User: The target is a BglB-family transcriptional antiterminator from Gammaproteobacteria: MPTHFRVVDKPMDQQTLFAELCQQLLEEGFVDAEFHASVVEREAIVSTMLGDGIALPHSLGLLAKKTVVYTVIAPQGIAWGDETAHLIFLLAISKREYEEAMAIYDIFVTFLRERAMSRLAATRSFDEFKTVAMECVSRF
The starting antibody Fv is: VH: QVQLVQSGAEVKKPGASVKVSCKASGYTFGFYFYSWVRQAPGQGLEWMGWILGKNGKTNYAQKLQGRVTMTTDTSTSTAYMELRSLRSDDTAVYYCARSSLINPHELHLWGRGTLVTVSS VL: DIQMTQSPSSVSASVGDRVTITCRASQGISDSAAWYQQKPGKAPKLLIYASDALKSGVPSRFSGSGSGTDFTLTISSLQPEDFATYYCQQSVGNDATFGGGTKVEIK

Computed backbone of the complex, before any changes:
């Protein structure tokens, strides 16, 4: 979704990123007020960094009213524990869609790390991101 | 098929150690948490800890007092749990389980269990 | 450490009965409760997560409810294959903790 895509091409920290994205999702009705604090709490248990500059922040539990993935490209990187994230997917998943989402999780994350991370992280617009993602999926 | 296959039953003497294996197949090993849960005969379920498959980060139950070590071998898609200084009350079936992406404590896939018997 | 107090410890019921099992957390856990079924000699099986979300493949006669500290598993019409022990679990804290279990026996 173009409204759920952002390029952060200047220094930013994780706290600010979570606050801005979660506030937007709250205002748009994807989540309730508890979502932001829940994302912070989940990250504190163990980092959602998958390695290779990819992070998948999400809430404890299934707090979304409607499922959305907020995509962030961070060319300069955002500190993420003792690593640095360049491609960030904030996951807001509803209970209704949870098992469907998990069925594709392993394929999606494997695809990103093996095939697409550097290309997707280099994009600077939603249209460019979508084009590159479609090319990478078609070869998968 | 997506599954967790555990090593076979063990008989140990008090003071010994045991290492149980849990081999994952049918999915990418490193992106999940693997929990170990034990059940003494006639008793309930006791969580022992989890390990993240990718980087080996662990979280152990406080009551195991540094007696447990969990490791992974990503090249063989295998998680391990080692329990040291065994006592007779460590006799139990030891399960490995894979958590959900979102919650490391939601245990969606379980191994069949490994009986560990500790007797003098 | 969050304690889960589960009741009753056992129940005898007939096929077709409604069975209700409760679990209380020692502190608020929002909707982060799960329920497992374990048959003799088998590994546990997840039935319900996030308090009321039914795992795929679980019969619709199973339902969950609750938020905060009080949680309930309900079997609306007990079937012969539902003979098992049921466990609740909190899934929020650093340590996962299980309730003590409820053995459901067919009368």
């Amino acid at each position: 979704m173009p409204t759920h895509f952002r390029v952060v091409d200047k220094p930013m920290d994780q706290q600010t990123l979570f606050a801005e994205l979660c506030q937007q999702l709250l205002e748009e009705g994807f989540v309730d007020a508890e979502f932001h604090a829940s994302v912070v709490e989940r990250e504190a248990i163990v980092s959602t960094m998958l390695g290779d500059g990819i992070a998948l922040p999400h809430s404890l539990g299934l707090l979304a009213k409607k499922t959305v993935v907020y995509t962030v490209i961070a060319p300069q990187g955002i500190a993420w524990g003792d690593e640095t994230a360049h491609l960030i997917f904030l996951l807001a998943i509803s209970k209704r869609e949870y098992e469907e989402a998990m069925a594709i999780y392993d394929i999606f994350v494997t695809f990103l790390r093996e095939r697409a991370m550097s290309r997707l992280a280099a994009t600077r617009s939603f249209d460019e991101f979508k084009t590159v993602a479609m090319e990478c999926v078609s070869r998968f | 098929q997506v599954q967790l296959v555990q090593s076979g039953a063990e008989v140990k003497k008090p003071g010994a150690s045991v290492k149980v294996s849990c081999k994952a197949s049918g999915y990418t090993f490193g992106f999940y948490f693997y929990s170990w849960v034990r059940q003494a005969p006639g008793q309930g379920l006791e969580w022992m800890g989890w390990i993240l498959g990718k980087n080996g980060k662990t979280n152990y139950a406080q009551k195991l007092q540094g007696r447990v070590t969990m490791t992974t071998d990503t090249s063989t898609s295998t998680a391990y749990m080692e329990l040291r200084s065994l006592r007779s009350d460590d006799t139990a079936v030891y399960y490995c389980a894979r958590s959900s992406l979102i919650n490391p404590h939601e245990l969606h896939l379980w191994g069949r269990g490994t009986l560990v018997t500790v007797s003098s | 450490d969050i304690q889960m107090t589960q009741s009753p410890s056992s129940v005898s019921a007939s096929v077709g009965d409604r069975v209700t099992i409760t679990c209380r957390a020692s502190q608020g856990i929002s909707d982060s409760a799960a329920w497992y079924q374990q048959k003799p000699g088998k590994a546990p099986k997840l039935l319900i997560y996030a308090s009321d979300a039914l795992k795929s493949g679980v019969p619709s006669r199973f339902s969950g409810s609750g938020s905060g500290t009080d949680f309930t598993l309900t079997i609306s019409s007990l079937q012969p294959e539902d003979f098992a022990t049921y466990y609740c679990q909190q899934s929020v804290g650093n340590d996962a903790t299980f309730g003590g279990g409820t053995k459901v026996e067919i009368k």
How does it sit?

Expert: Nothing here is assayed; every structure and effect on binding is a model's prediction. H: and L: mark the heavy and light chains, each numbered sequentially, and target residues have no prefix.

In CDR-H3, H:L101 and H:I102 make backbone hydrogen bonds to H58. H:F31 lies against L50, Y105 and V109, while H:F33, H:W50 and H:K57 gather around V46. L:Y49 covers L62, Y98 and E99, and L:D31 and L:D52 form salt bridges with K95. This design is our first reference.

User: Would H:K57W/H:H108Y bind less well than the reference?

Expert: Yes, less well by prediction. H:K57 rests on V46 and H:H108 on Y98 in the reference, but the bulkier mutant cannot be placed reliably, so contacts offer no explanation.

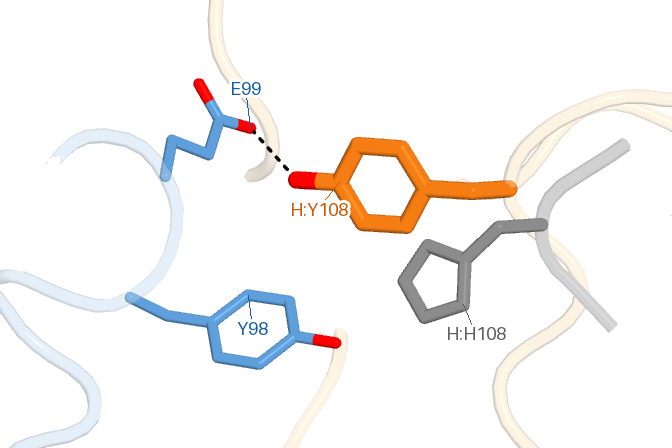
H:H108Y near Y98 and E99, with the old side chain gray, the new one orange and target residues blue. Dashes in these pictures mark polar contacts in a single prediction; a bond that most other predictions lack is treated as absent in the text.

User: Is H:F33W/L:K55T a downgrade?

Expert: Yes, a predicted downgrade. H:F33 meets V46 and L:K55 grazes E99 beforehand. The mutant's placement is too uncertain to say what either replacement does.

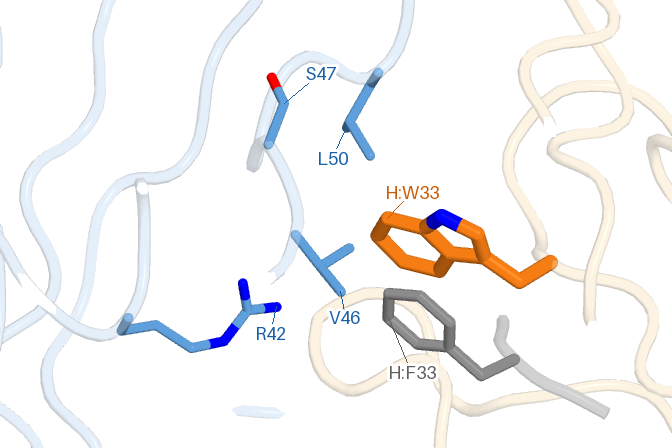
H:F33W with R42, V46, S47 and L50.

User: Tag H:L101F/L:Y49L as better, worse or a tie.

Expert: Better, as modelled. H:F101 keeps the H58 backbone bond and Y105 contact and also reaches L91 and M102, plausibly filling a hydrophobic recess more fully. Framework residue L:L49 retains L62 and Y98 but releases E99, and L:S30 gains a hydrogen bond to E34. Both changes carry into the new reference.

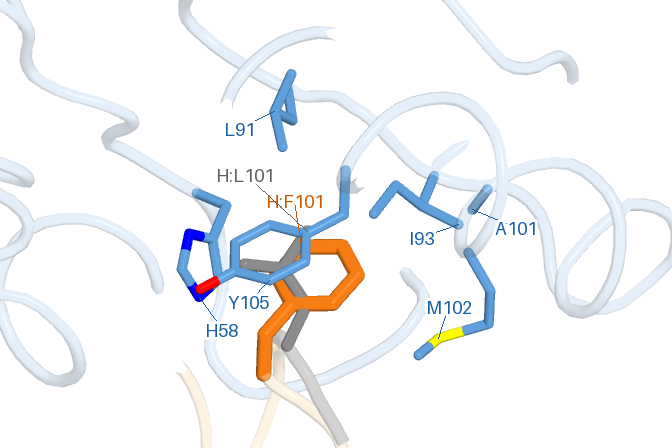
H:L101F among H58, L91, M102 and Y105.

User: Does H:F31Y/L:S56A make it stick better?

Expert: No, predicted binding stays roughly level. H:Y31 preserves the ring's contacts with Y105, V109 and L112 but loses L50. L:A56 settles against E99, which serine only brushes, while the E34 bond disappears. Gains and losses may cancel, and the reference stays.

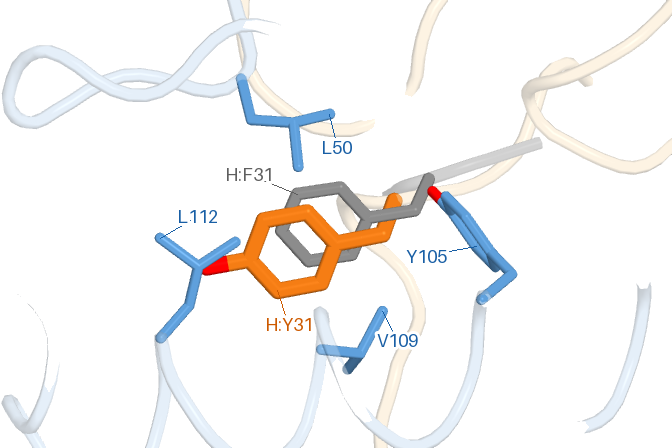
H:F31Y with L50, Y105, V109 and L112.

User: Would H:F101R/L:S30N make it worse or better?

Expert: Worse, the model predicts. H:R101 finds hydrogen bonds to R42 and S47 but gives up H58, L91 and M102, and L:N30 drops the E34 bond. A charged side chain probably suits those hydrophobic neighbors poorly, though either change could be responsible.

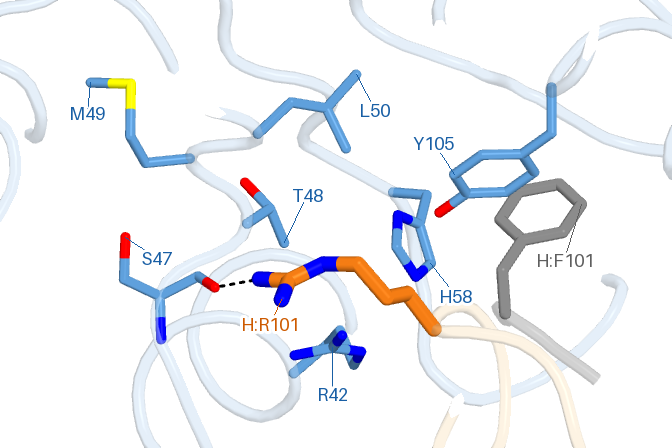
H:F101R with R42, S47, H58 and Y105.

User: Is the effect of H:F31W/L:A53E on affinity positive, negative or null?

Expert: Negative, as computed. H:W31 adds a hydrogen bond to the L50 backbone but leaves V109 and L112, perhaps fitting that helix less neatly. L:E53 leans on K95 more than alanine does, yet forms no salt bridge.

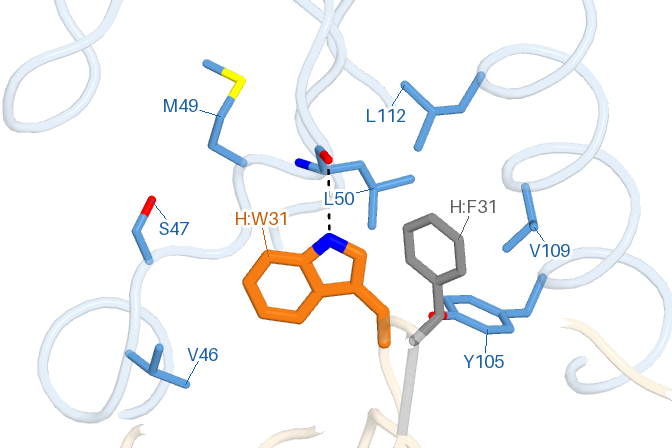
H:F31W with L50, Y105, V109 and L112.

User: Would H:F101V/H:P104K bind less well?

Expert: Yes, it is expected to. The small H:V101 retains only Y105, and its neighbor H:I102 loses its R42 bond and its contacts with H58 and I93. H:K104, like proline, only skims I45. The loop appears less well seated.

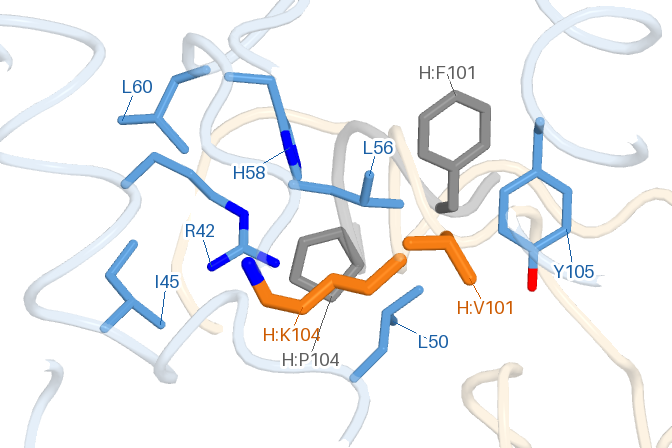
H:F101V/H:P104K with R42, I45, H58 and Y105.

User: Should H:F31W/H:I102E count as a downgrade?

Expert: Yes, a large predicted downgrade, with no dependable bound structure. In the reference, H:I102 nestles among H58, L62, I93 and Y98, where burying a carboxylate would likely be costly. H:F31W also appears in the earlier, milder loss, which casts suspicion on H:I102E without isolating it.

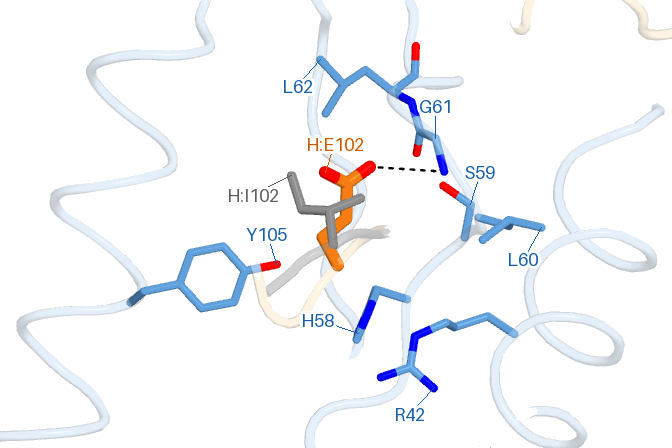
H:I102E with R42, H58, L62 and Y105.

User: Better, worse or a tie for H:W50R/L:D52W?

Expert: Worse, by prediction. H:R50 abandons V46 and only grazes I45. L:W52 lies against K95 but cannot replace aspartate's salt bridge, and H:H108 loses Y98. New CDR-H3 contacts with L50, Y105 and R42 apparently fail to compensate.

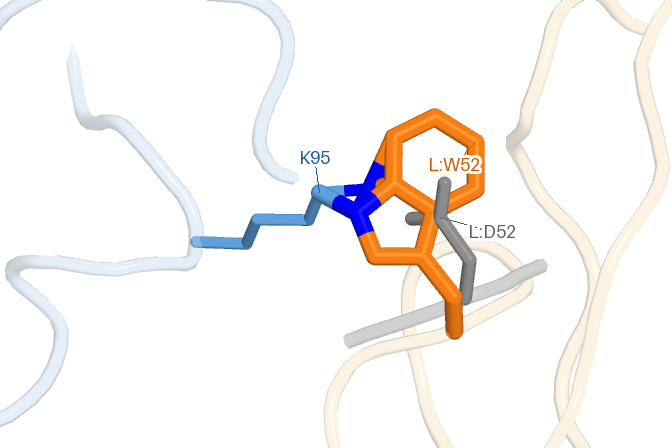
L:D52W beside K95.

User: Does H:K54V improve binding?

Expert: No, it weakens predicted binding. H:K54 lies along L50 and hydrogen-bonds to its backbone, whereas valine does neither and just brushes L112. The H:F31 bond to Y105 and the L:D31 salt bridge also vanish. This lone change suggests that lysine's reach and polar tip matter.

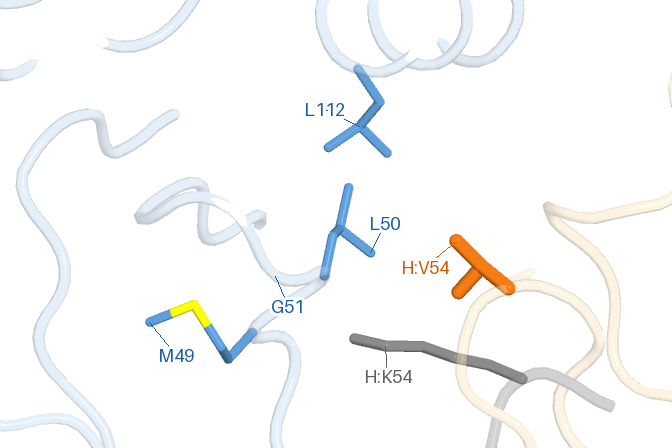
H:K54V with M49, L50, G51 and L112.

User: Hypothetically, would H:E106I/L:K55Y be worse or better?

Expert: Better, in the model. The old residues hardly reach Y98 and E99, respectively. Now H:I106 and L:Y55 both press against Y98, and L:Y55 also contacts and hydrogen-bonds to E99. Covering Y98 with uncharged side chains seems to outweigh H:F31 losing Y105 and H:W50 losing V46. The pair joins the reference.

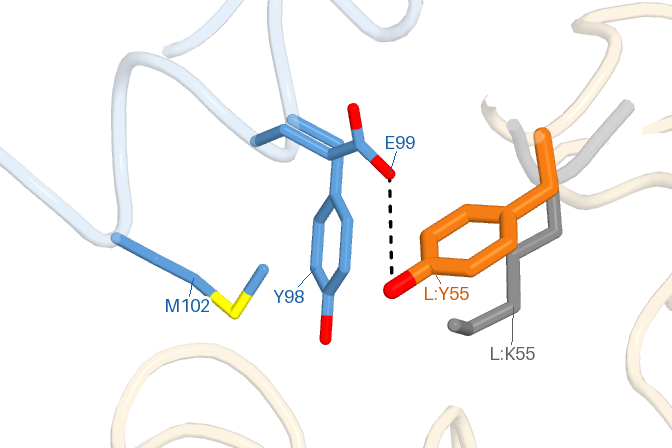
L:K55Y with Y98, E99 and M102.

User: Is the effect of H:F101W/L:Y55H positive, negative or null?

Expert: The predicted effect is negative. In the current reference, H:F101 touches T48, L50 and Y105. Tryptophan trades T48 and L50 for H58, L91 and M102, and loses the H58 backbone bond. The shorter L:H55 scarcely reaches Y98 or E99, which may account for some of the decline.

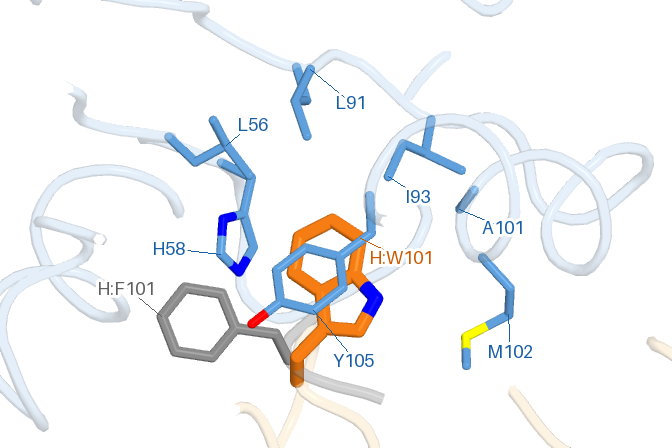
H:F101W among H58, L91, M102 and Y105.

User: Would H:F33L/H:F101H bind less well than the reference?

Expert: Yes, far less well by prediction. H:L33 loses V46 and finds no stable partner. H:H101 keeps its backbone bonds, L50 and Y105, but drops T48, while H:W50 leaves I45 and H:I102 loses its R42 bond. Shrinking both hydrophobic rings may loosen this side, although the contacts only partly explain so large a fall.

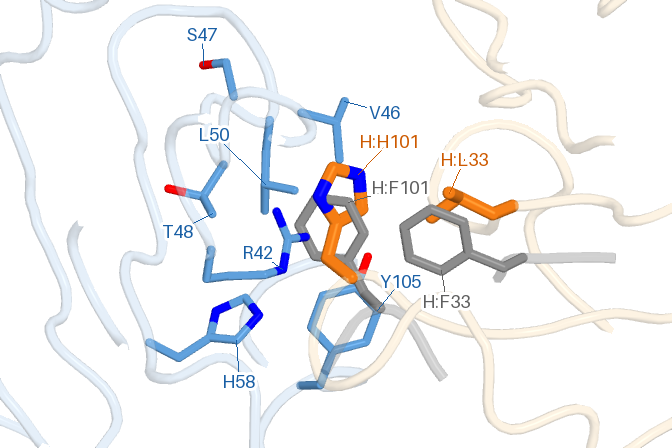
H:F33L/H:F101H with V46, T48, L50 and Y105.

User: Is L:D52L a downgrade?

Expert: Yes, a modelled downgrade. L:D52 now forms salt bridges with K95 and R96, while leucine merely grazes R96. L:A50 also loses its backbone bond to K95. With a similarly sized side chain and no other change, the missing charge is the likely cause.

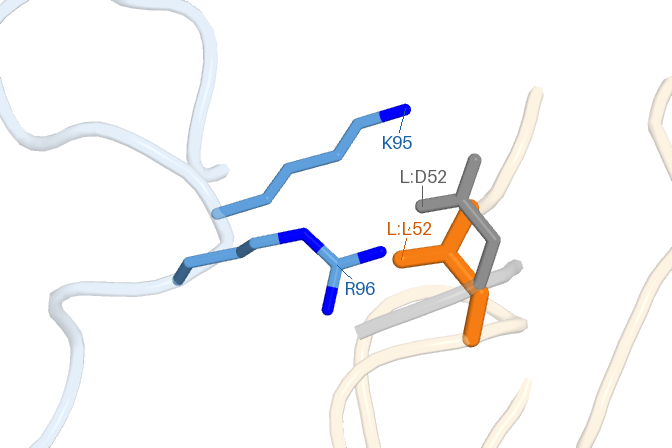
L:D52L with K95 and R96.

User: How would you tag H:P104M: better, worse or a tie?

Expert: Better, as predicted. Proline only skims L60 in the reference, whereas methionine extends onto R42 and I45. H:F31 regains Y105 and H:T28 hydrogen-bonds to R113, although H:I102 loses its backbone bonds to R42 and H58. A flexible, nonpolar side chain seems to suit this helix, and the mutant becomes the reference.

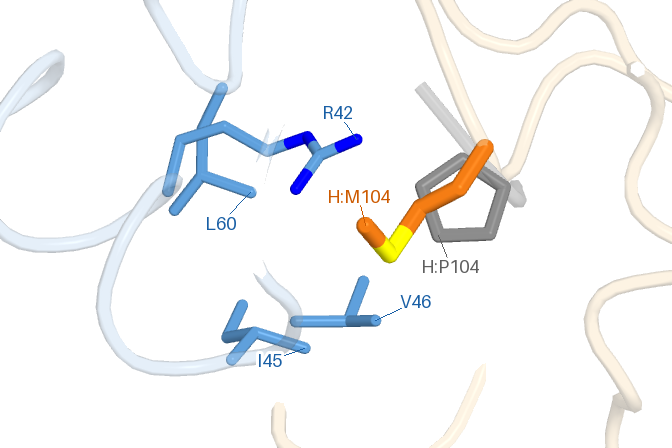
H:P104M with R42, I45, V46 and L60.

User: Which design is best overall?

Expert: The one carrying H:L101F/H:P104M/H:E106I/L:Y49L/L:K55Y, which has a confidently modelled interface and is predicted to bind far better than the start: VH: QVQLVQSGAEVKKPGASVKVSCKASGYTFGFYFYSWVRQAPGQGLEWMGWILGKNGKTNYAQKLQGRVTMTTDTSTSTAYMELRSLRSDDTAVYYCARSSFINMHILHLWGRGTLVTVSS VL: DIQMTQSPSSVSASVGDRVTITCRASQGISDSAAWYQQKPGKAPKLLILASDALYSGVPSRFSGSGSGTDFTLTISSLQPEDFATYYCQQSVGNDATFGGGTKVEIK

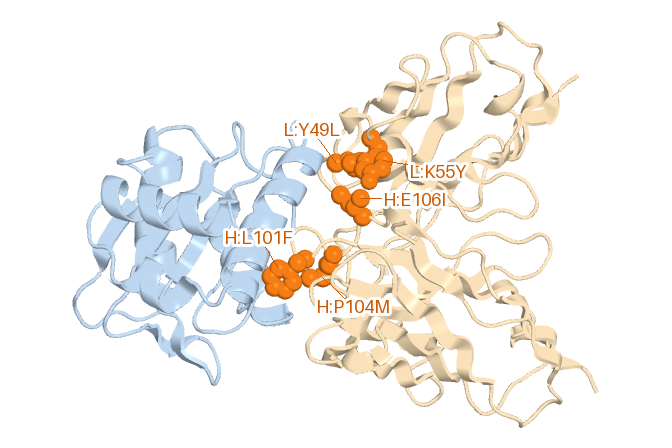
The final complex, with the target pale blue, the binder pale orange and changed side chains as orange spheres.

User: What does this target want from a binder?

Expert: The predictions favor a hydrophobic CDR-H3: phenylalanine at H:101 against L50, H58 and Y105, isoleucine at H:102 against I93 and M102, and methionine at H:104 over R42 and I45. They favor covering Y98 with H:I106, L:L49 and L:Y55, keeping H:F33 and H:W50 at V46, and placing phenylalanine or tyrosine at H:31 along V109 and L112.

At the edges, they favor L:D52 opposite K95 and R96, and the long H:K54 beside L50. Hydrophobic replacements at those positions fare worse even alone. With less certainty, since the changes come in pairs, the predictions also discourage charge at H:101 or H:102, tryptophan at H:31, and replacing H:F33 or H:F101 with anything tried here, larger or smaller.